# Changing a nanobody's interface with YusD

The target is the SCP2 domain-containing protein YusD from Bacillus subtilis, possibly a single domain of it.

Target sequence: MEKAEVLEDEYQHLFLKPLLNASTLLITFQGEAEALTVSINEQGEMKKVSPPQTSNLTFYGNQTEIIDLLHGDISLQHLIQSGSLKVKGSFRALLKLEAILWLTNGFFQRILKN

Starting nanobody (VHH): DVQLVESGGGLVQAGGSLRLSCAASGFTVSDYMMYWGRQAPGKGREWVSGILTLGNFTAYASSVKGRFTISRDNAKNTLYLQMNNLKPEDTALYYCAKVTRRGGITYSYWGQGTQVTVSS

Predicted structure:
């Protein structure tokens, strides 16, 4: 029987601290019909923004899988390894996003509030 | 059936070294964020070190940085913690944990732990 507890905010900050002291990260998720661009600043604050000409990362893929990723129902690694998402951008930015997605509870809900 | 079995603890003199192992079954360690935590007597749980999936990015608590090294061997499905220059304050039950996500919430799932005792 698996034992699971919600990951505490303190653990989240310890993982993210070495990654989040950099400049604002712009990420675009490009689905078939719609795109979503998220800004994550050096304090870890997240908001939806208008799509820029250039993002630090751009993902291309299926709209449903992008929504599943943002809800935390499927991992970024799984989507990249299966070929369901294609990624353009720096590897350092990709590492930052992976950490954020693993460690930020309610990621999709947070970006929708802003 | 998911299991995490820690081993490699014991009694060691200050300044010594130990390597802890965390054998995983029921899942592939390279697919998940993994970490080591510890709990000293009378204290809460303290995170020690973690490793992400992409690029094997690692992070450490300031109290152990430069002395401890997390790694994994995907062929053996095993997570490791190399502990050097051990201090009495490192005395604790050490456990490894698998991180999972369900419905946008991040959970830790951990083993029973292995005892490390550092004598002065």
């Amino acid at each position: 029987m698996e034992k699971a507890e919600v990951l505490e905010d303190e653990y989240q900050h310890l993982f993210l601290k070495p990654l989040l002291n950099a400049s604002t990260l712009l990420i675009t998720f490009q689905g078939e019909a719609e795109a979503l661009t998220v800004s994550i600043n050096e304090q870890g604050e997240m908001k939806k923004v208008s799509p820029p000409q250039t993002s630090n990362l751009t993902f291309y893929g299926n709209q449903t899988e992008i929504i599943d990723l943002l809800h935390g129902d499927i991992s970024l690694q799984h989507l990249i390894q299966s070929g369901s998402l294609k990624v353009k951008g720096s590897f350092r930015a990709l590492l930052k996003l992976e950490a954020i997605l693993w460690l930020t509870n309610g990621f999709f809900q947070r970006i929708l509030k802003n | 059936d998911v299991q995490l079995v820690e081993s490699g603890g014991g009694l060691v003199q200050a300044g010594g070294s130990l390597r802890l192992s965390c054998a995983a079954s029921g899942f592939t360690v390279s697919d998940y964020m993994m970490y080591w935590g510890r709990q000293a007597p009378g204290k809460g749980r303290e995170w020690v070190s973690g490793i992400l999936t992409l690029g094997n990015f690692t992070a450490y608590a300031s109290s152990v940085k430069g002395r401890f090294t997390i790694s994994r061997d995907n062929a053996k499905n095993t997570l490791y913690l190399q502990m050097n220059n051990l201090k009495p304050e490192d005395t604790a039950l050490y456990y490894c944990a698998k991180v999972t996500r369900r419905g946008g919430i991040t959970y830790s799932y951990w083993g029973q732990g292995t005892q490390v005792t550092v004598s002065s």

All structures and shifts in binding here come from computation, not measurement. Residues are numbered sequentially along each chain, without an antibody scheme. Changed residues always belong to the binder, and the partners they touch belong to the target.

In the starting model, CDR1 and CDR2 lie against target helices bearing Phe15, Leu19, Glu98 and Trp102. CDR3 pairs its backbone with the target strand at Glu5 and Leu7, and also reaches target His71 and Gly106. From the framework, Trp47 covers target Tyr11, Leu14 and Phe15, while Arg45 forms a salt bridge with target Glu5.

## Candidate 1

The starting design receives p.Met33Phe + p.Thr106Ser + p.Ser108Val. Met33 in CDR1 touches target Phe15, Trp102 and Leu103, while Thr106 and Ser108 in CDR3 pair with the target strand. Computed binding goes up, making this the running best.

Phe33 keeps the same partners, Ser106 loses one hydrogen bond to Asn105, and Val108 adds packing against Leu7. Better nonpolar coverage may explain the gain, though no single change can be credited.

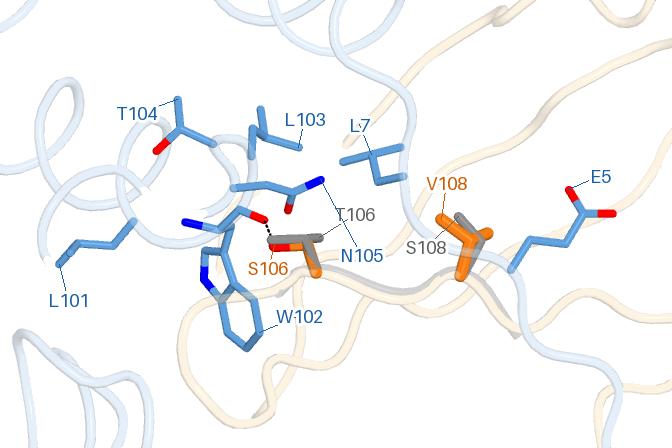
Binder changes p.Thr106Ser + p.Ser108Val, with old side chains gray, new ones orange, and target residues including Glu5, Leu7 and Asn105 blue. The close-ups each come from a single predicted structure, whose polar contacts are dashed; only those that persist from model to model count as bonds in the text.

## Candidate 2

In CDR2, p.Leu54Ile + p.Phe57Tyr replaces a leucine against target Leu76, Gln77, Leu94 and Glu98, and a ring against Leu19 and Leu95. Computed binding holds about level, so the running best stands.

Ile54 adds Phe91 and Leu95, and Tyr57 keeps both partners. These conservative swaps seem to offer an equivalent surface.

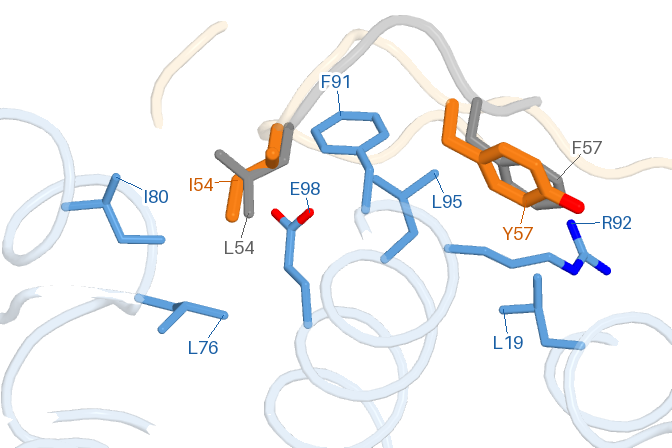
The changes p.Leu54Ile + p.Phe57Tyr beside target Leu19, Phe91 and Leu95.

## Candidate 3

Next comes p.Phe33Met + p.Phe57Tyr + p.Ser106Pro. Both phenylalanines rest on target helices, and Ser106 hydrogen-bonds to Leu7, Trp102 and Asn105. Against the running best, computed binding goes down.

Met33 and Tyr57 preserve the packing, and Tyr57 adds a bond to the Pro18 backbone. Pro106 touches Thr104 and Asn105 but makes none of serine's bonds. Having neither a hydroxyl nor a backbone NH, proline is the likeliest cause.

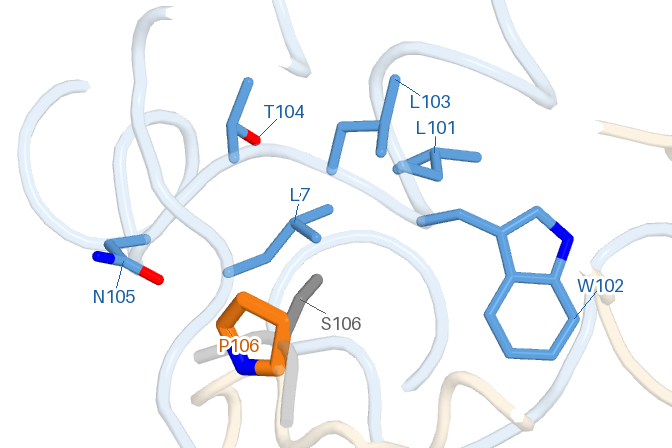
Binder p.Ser106Pro among target Leu7, Trp102 and Asn105.

## Candidate 4

With p.Phe57Tyr + p.Thr58Ala, the ring on target Leu19 and Leu95 changes alongside a neighbor that has no stable target contact. Computed binding goes up, and both changes are carried forward.

Tyr57 touches the same leucines, and Ala58 finds no partner. The contacts do not explain the gain.

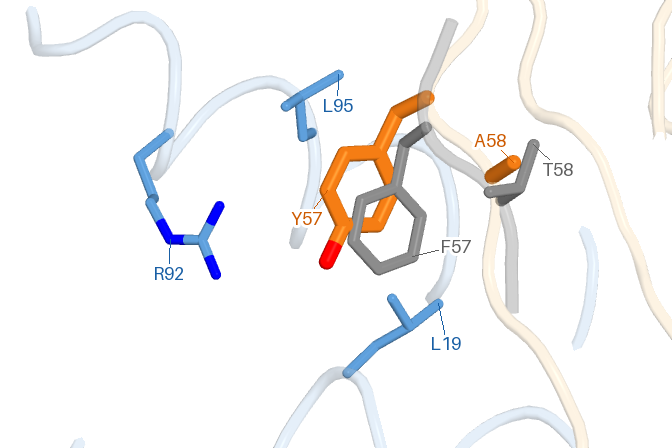
The pair p.Phe57Tyr + p.Thr58Ala with target Leu19, Arg92 and Leu95.

## Candidate 5

This candidate carries p.Ala59Trp + p.Arg101Trp. Ala59 has no consistent partner, while Arg101 lies against target Gly72 and Leu101 and bonds to the Leu101 and Thr104 backbones. Computed binding goes down, and neither change is kept.

Trp59 reaches Phe15 and Pro18, while Trp101 gains Trp102 but loses the Thr104 bond. Binder Leu54 and Tyr57 also shed contacts, suggesting that the added bulk displaces CDR2.

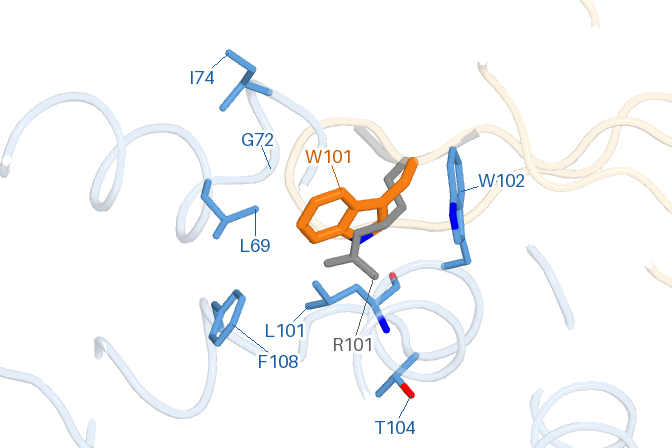
Binder p.Arg101Trp near target Gly72, Leu101 and Thr104.

## Candidate 6

In CDR3, p.Gly103Arg + p.Gly104Leu replaces two glycines whose backbones bond to target His71, with Gly103 also bonding to Gln109 and Gly104 to Gly106. Computed binding goes up, giving a new running best.

Arg103 makes a backbone bond to Asp73 instead. Leu104 retains its backbone bonds and settles against His71, Phe108, Gln109 and Leu112. Covering this partly hydrophobic patch probably helps, although the two changes are not separated.

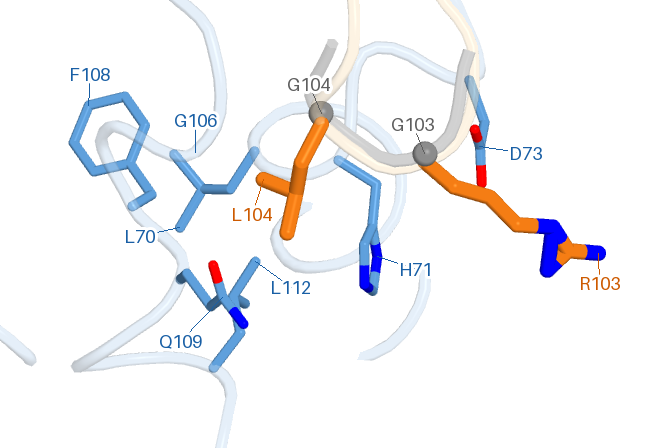
The changes p.Gly103Arg + p.Gly104Leu with target His71, Asp73, Phe108 and Leu112.

## Candidate 7

The changes are p.Gly50Trp + p.Val99Ile + p.Ile105Leu. Gly50 and Val99 only graze target Phe15 and Trp102, respectively, and Ile105 touches Val6 and Asn105. Computed binding goes down slightly, leaving the running best in place.

Trp50 reaches Phe15 and Leu19, and Ile99 meets Leu7 and Trp102. However, Leu105 leaves Val6 and binder Arg45 loses its salt bridge. These losses along the target strand may outweigh the new packing.

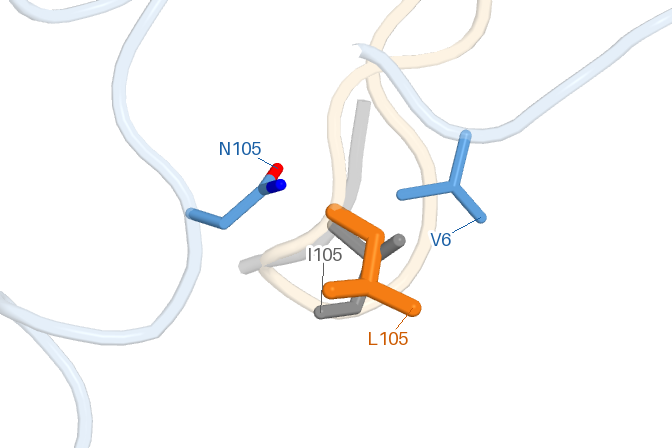
Binder p.Ile105Leu beside target Val6 and Asn105.

## Candidate 8

Here p.Leu104Gly + p.Ser106Pro replaces the leucine on target Phe108 and Leu112, and the serine bonded to Leu7, Trp102 and Asn105. Computed binding goes down sharply.

Gly104 keeps only its backbone bonds. Pro106 still pairs with Leu7 this time, but again loses the bonds to Trp102 and Asn105. Weakening two nearby CDR3 anchors probably compounds the cost.

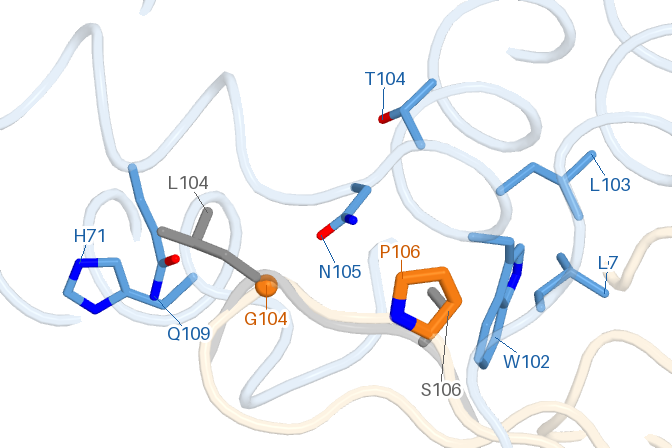
The pair p.Leu104Gly + p.Ser106Pro with target Leu7, His71 and Asn105.

## Candidate 9

In p.Val99Trp + p.Val108Gln, the first valine brushes target Trp102, and the second pairs with Glu5 and touches Leu7. Computed binding goes down by a wide margin.

The model cannot place the binder reliably, so new contacts are unknown. Tryptophan may be too large for position 99, but glutamine could contribute too.

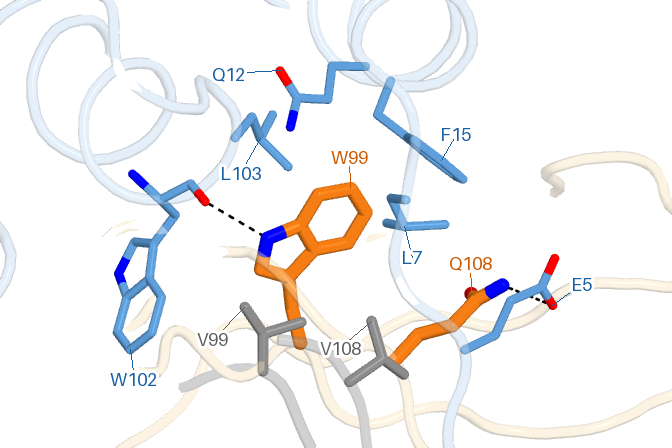
Binder p.Val99Trp + p.Val108Gln with target Glu5, Leu7 and Trp102.

## Candidate 10

CDR1 receives p.Tyr32Arg + p.Phe33Thr. Both original rings lie on target Trp102, and Phe33 also meets Phe15 and Leu103. With these substitutions, computed binding goes down steeply.

No dependable arrangement of the complex emerges. A charged side chain and a small polar one are plausibly poor cover for this aromatic patch.

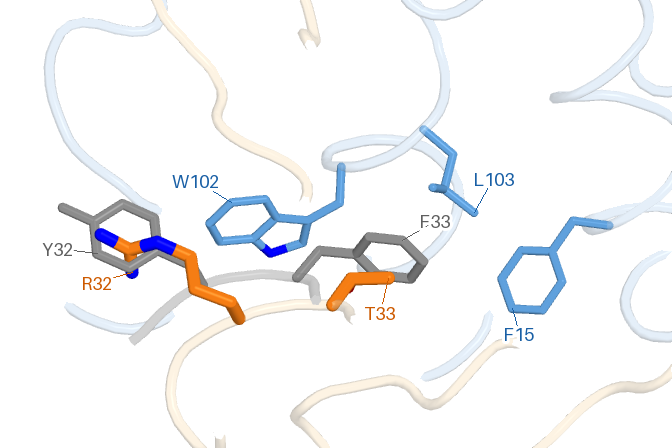
The changes p.Tyr32Arg + p.Phe33Thr with target Phe15, Trp102 and Leu103.

## Candidate 11

The pair p.Asp31His + p.Tyr109Thr alters an aspartate bonded to target His78 and a tyrosine resting on Ala4. Computed binding is essentially unchanged, and the pair is not adopted.

His31 lightly contacts Gln77 and Trp102, while Thr109 touches Met1. Both positions appear tolerant, perhaps because their contacts are peripheral.

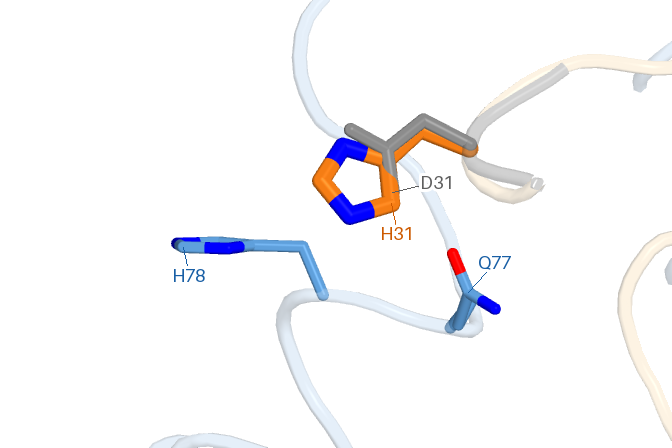
Binder p.Asp31His near target Gln77 and His78.

## Candidate 12

In CDR2 the changes are p.Gly50Trp + p.Leu52Lys. Gly50 scarcely reaches target Phe15, whereas Leu52 sits among Phe15, Leu95, Glu98 and Ala99. Computed binding goes down greatly.

The binding geometry is too uncertain to read. Trp50 accompanies only a slight drop in candidate 7, so suspicion falls on lysine, whose charge would enter a mostly nonpolar site.

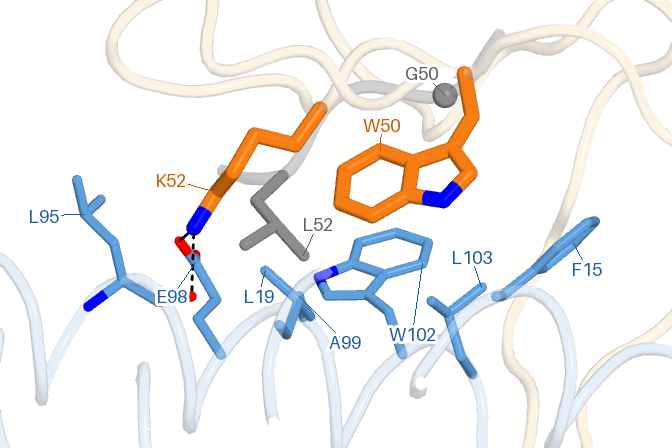
The pair p.Gly50Trp + p.Leu52Lys with target Phe15, Leu95 and Glu98.

## Candidate 13

This candidate combines p.Leu52Tyr + p.Ala59Met + p.Val108Asn. Leu52 and Ala59 share target Phe15, and Val108 lies along Glu5 and Leu7. Relative to the running best, computed binding goes down.

Asn108 preserves the strand contacts and Met59 adds Leu19, but binder Tyr52 and Phe33 both lose Phe15. Larger CDR2 side chains may disturb the fit around that ring.

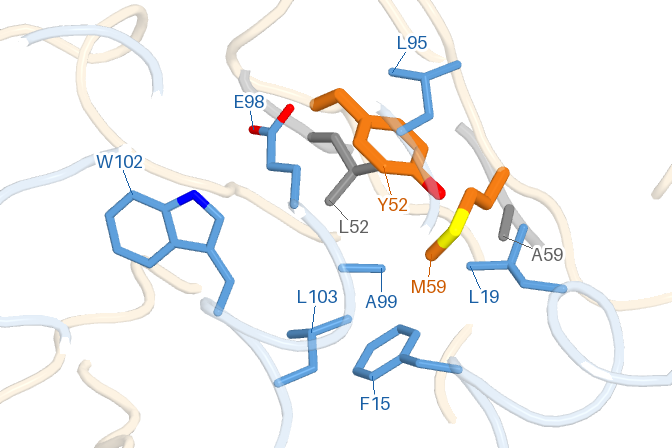
Binder p.Leu52Tyr + p.Ala59Met beside target Phe15, Leu19 and Leu95.

## Candidate 14

Two leucines change in p.Leu54Ile + p.Leu104Gly. Leu54 nestles by target Leu76, Phe91 and Leu94, and Leu104 by Phe108 and Leu112. Computed binding goes down.

Ile54 keeps the same partners, while Gly104 gives up the side-chain packing. Since Ile54 appears harmless in candidate 2, losing Leu104 is the probable cause.

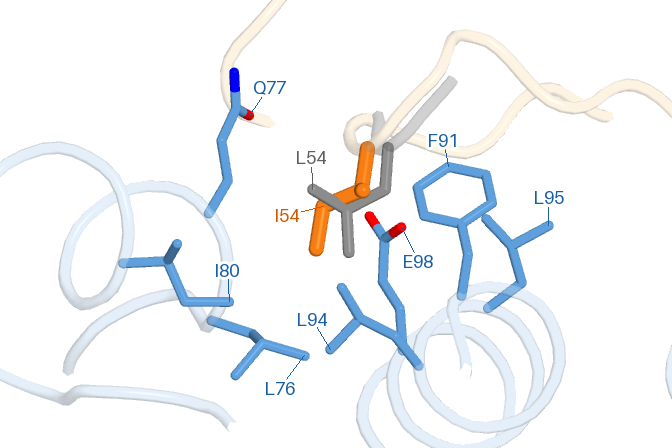
Binder p.Leu54Ile among target Leu76, Phe91 and Leu94.

## Candidate 15

Next is p.Tyr57Val + p.Leu104Gln. Tyr57 spans target Phe15, Leu19 and Leu95, while Leu104 covers His71, Phe108, Gln109 and Leu112. With this pair, computed binding goes down.

Val57 retains only Leu95. Gln104 gains Leu70 and hydrogen bonds to the Phe108 and Gln109 backbones, but leaves Leu112. The new bonds apparently fail to repay the lost hydrophobic contact.

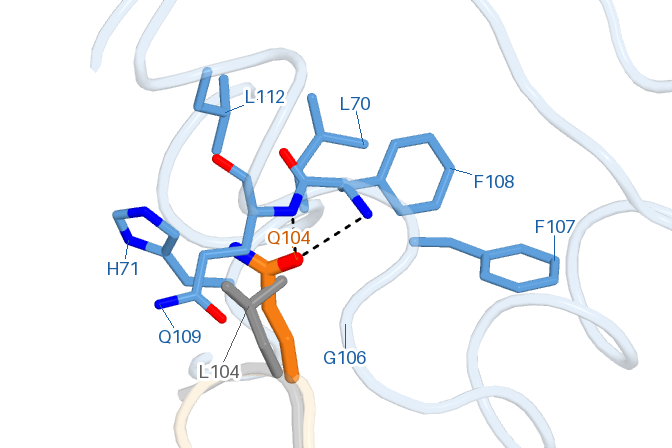
Binder p.Leu104Gln with target His71, Phe108, Gln109 and Leu112.

## Candidate 16

In p.Tyr57Glu + p.Val108Ala, the tyrosine on target Phe15, Leu19 and Leu95 changes together with the valine on Leu7. Computed binding stays about the same, and the running best is retained.

Glu57 touches only Leu95, and Ala108 keeps just the backbone bond to Glu5. Both side chains seem dispensable, though new contacts from binder Tyr35 and Arg45 may compensate. This points toward Gln104 as the liability in candidate 15.

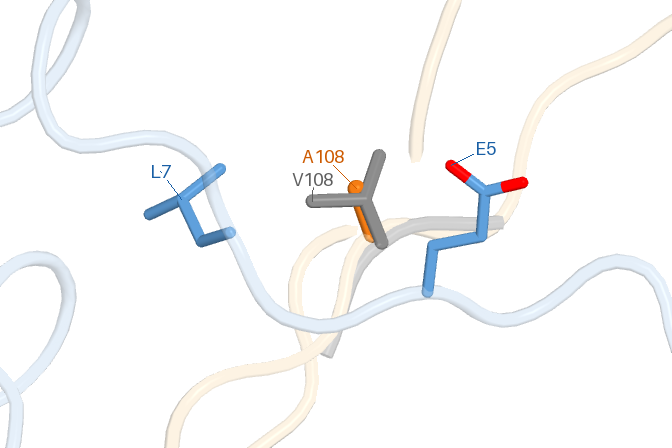
Binder p.Val108Ala beside target Glu5 and Leu7.

## Candidate 17

The changes p.Leu52Asp + p.Arg101Ala replace the leucine among target Phe15, Leu95, Glu98 and Ala99, and the arginine bonded to the Leu101 and Thr104 backbones. Computed binding goes down heavily.

The prediction yields no trustworthy complex. Aspartate would bury a negative charge near Glu98, and alanine cannot supply arginine's side-chain bonds, so either could be responsible.

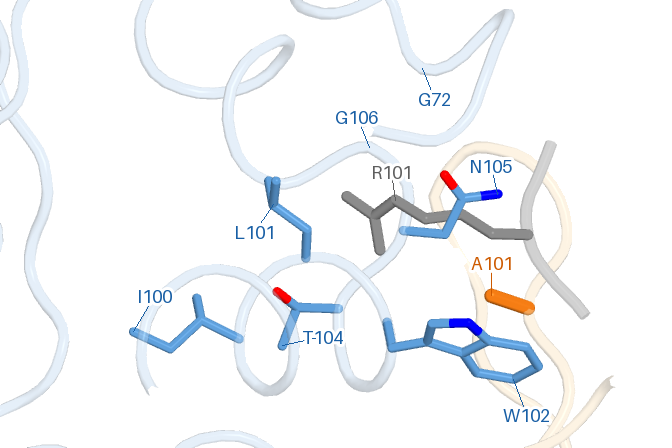
Binder p.Arg101Ala with target Gly72, Leu101 and Thr104.

## The resulting design

Candidate 6 is the overall best, with computed binding far above that of the start. It carries p.Met33Phe + p.Phe57Tyr + p.Thr58Ala + p.Gly103Arg + p.Gly104Leu + p.Thr106Ser + p.Ser108Val, and its interface is modelled with confidence.

Final sequence: DVQLVESGGGLVQAGGSLRLSCAASGFTVSDYFMYWGRQAPGKGREWVSGILTLGNYAAYASSVKGRFTISRDNAKNTLYLQMNNLKPEDTALYYCAKVTRRRLISYVYWGQGTQVTVSS

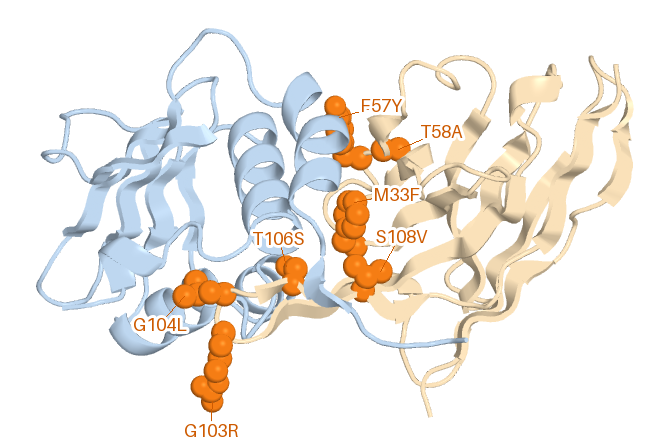
The whole final complex, with the target pale blue, the binder pale orange, and side chains that differ from the start as orange spheres.

## What YusD wants from a binder

The predictions favor hydrophobic cover over the target helices: aromatic rings at binder positions 32 and 33 against target Trp102, leucine at 52 beside target Phe15, and leucine or isoleucine at 54. In CDR3 they favor backbone pairing with the target strand, a small hydroxyl-bearing residue at 106, arginine at 101, and leucine at 104 against target Phe108 and Leu112. Binder positions 31, 57 and 109 look more permissive, as does 108 for small side chains.

Because the changes come in groups, each preference is an inference. The predictions argue against charge or extra bulk at binder position 52, replacing both CDR1 rings with polar residues, proline at 106, and glycine or glutamine at 104. They also discourage adding tryptophan at 50, 59, 99 or 101, even where it makes new contacts.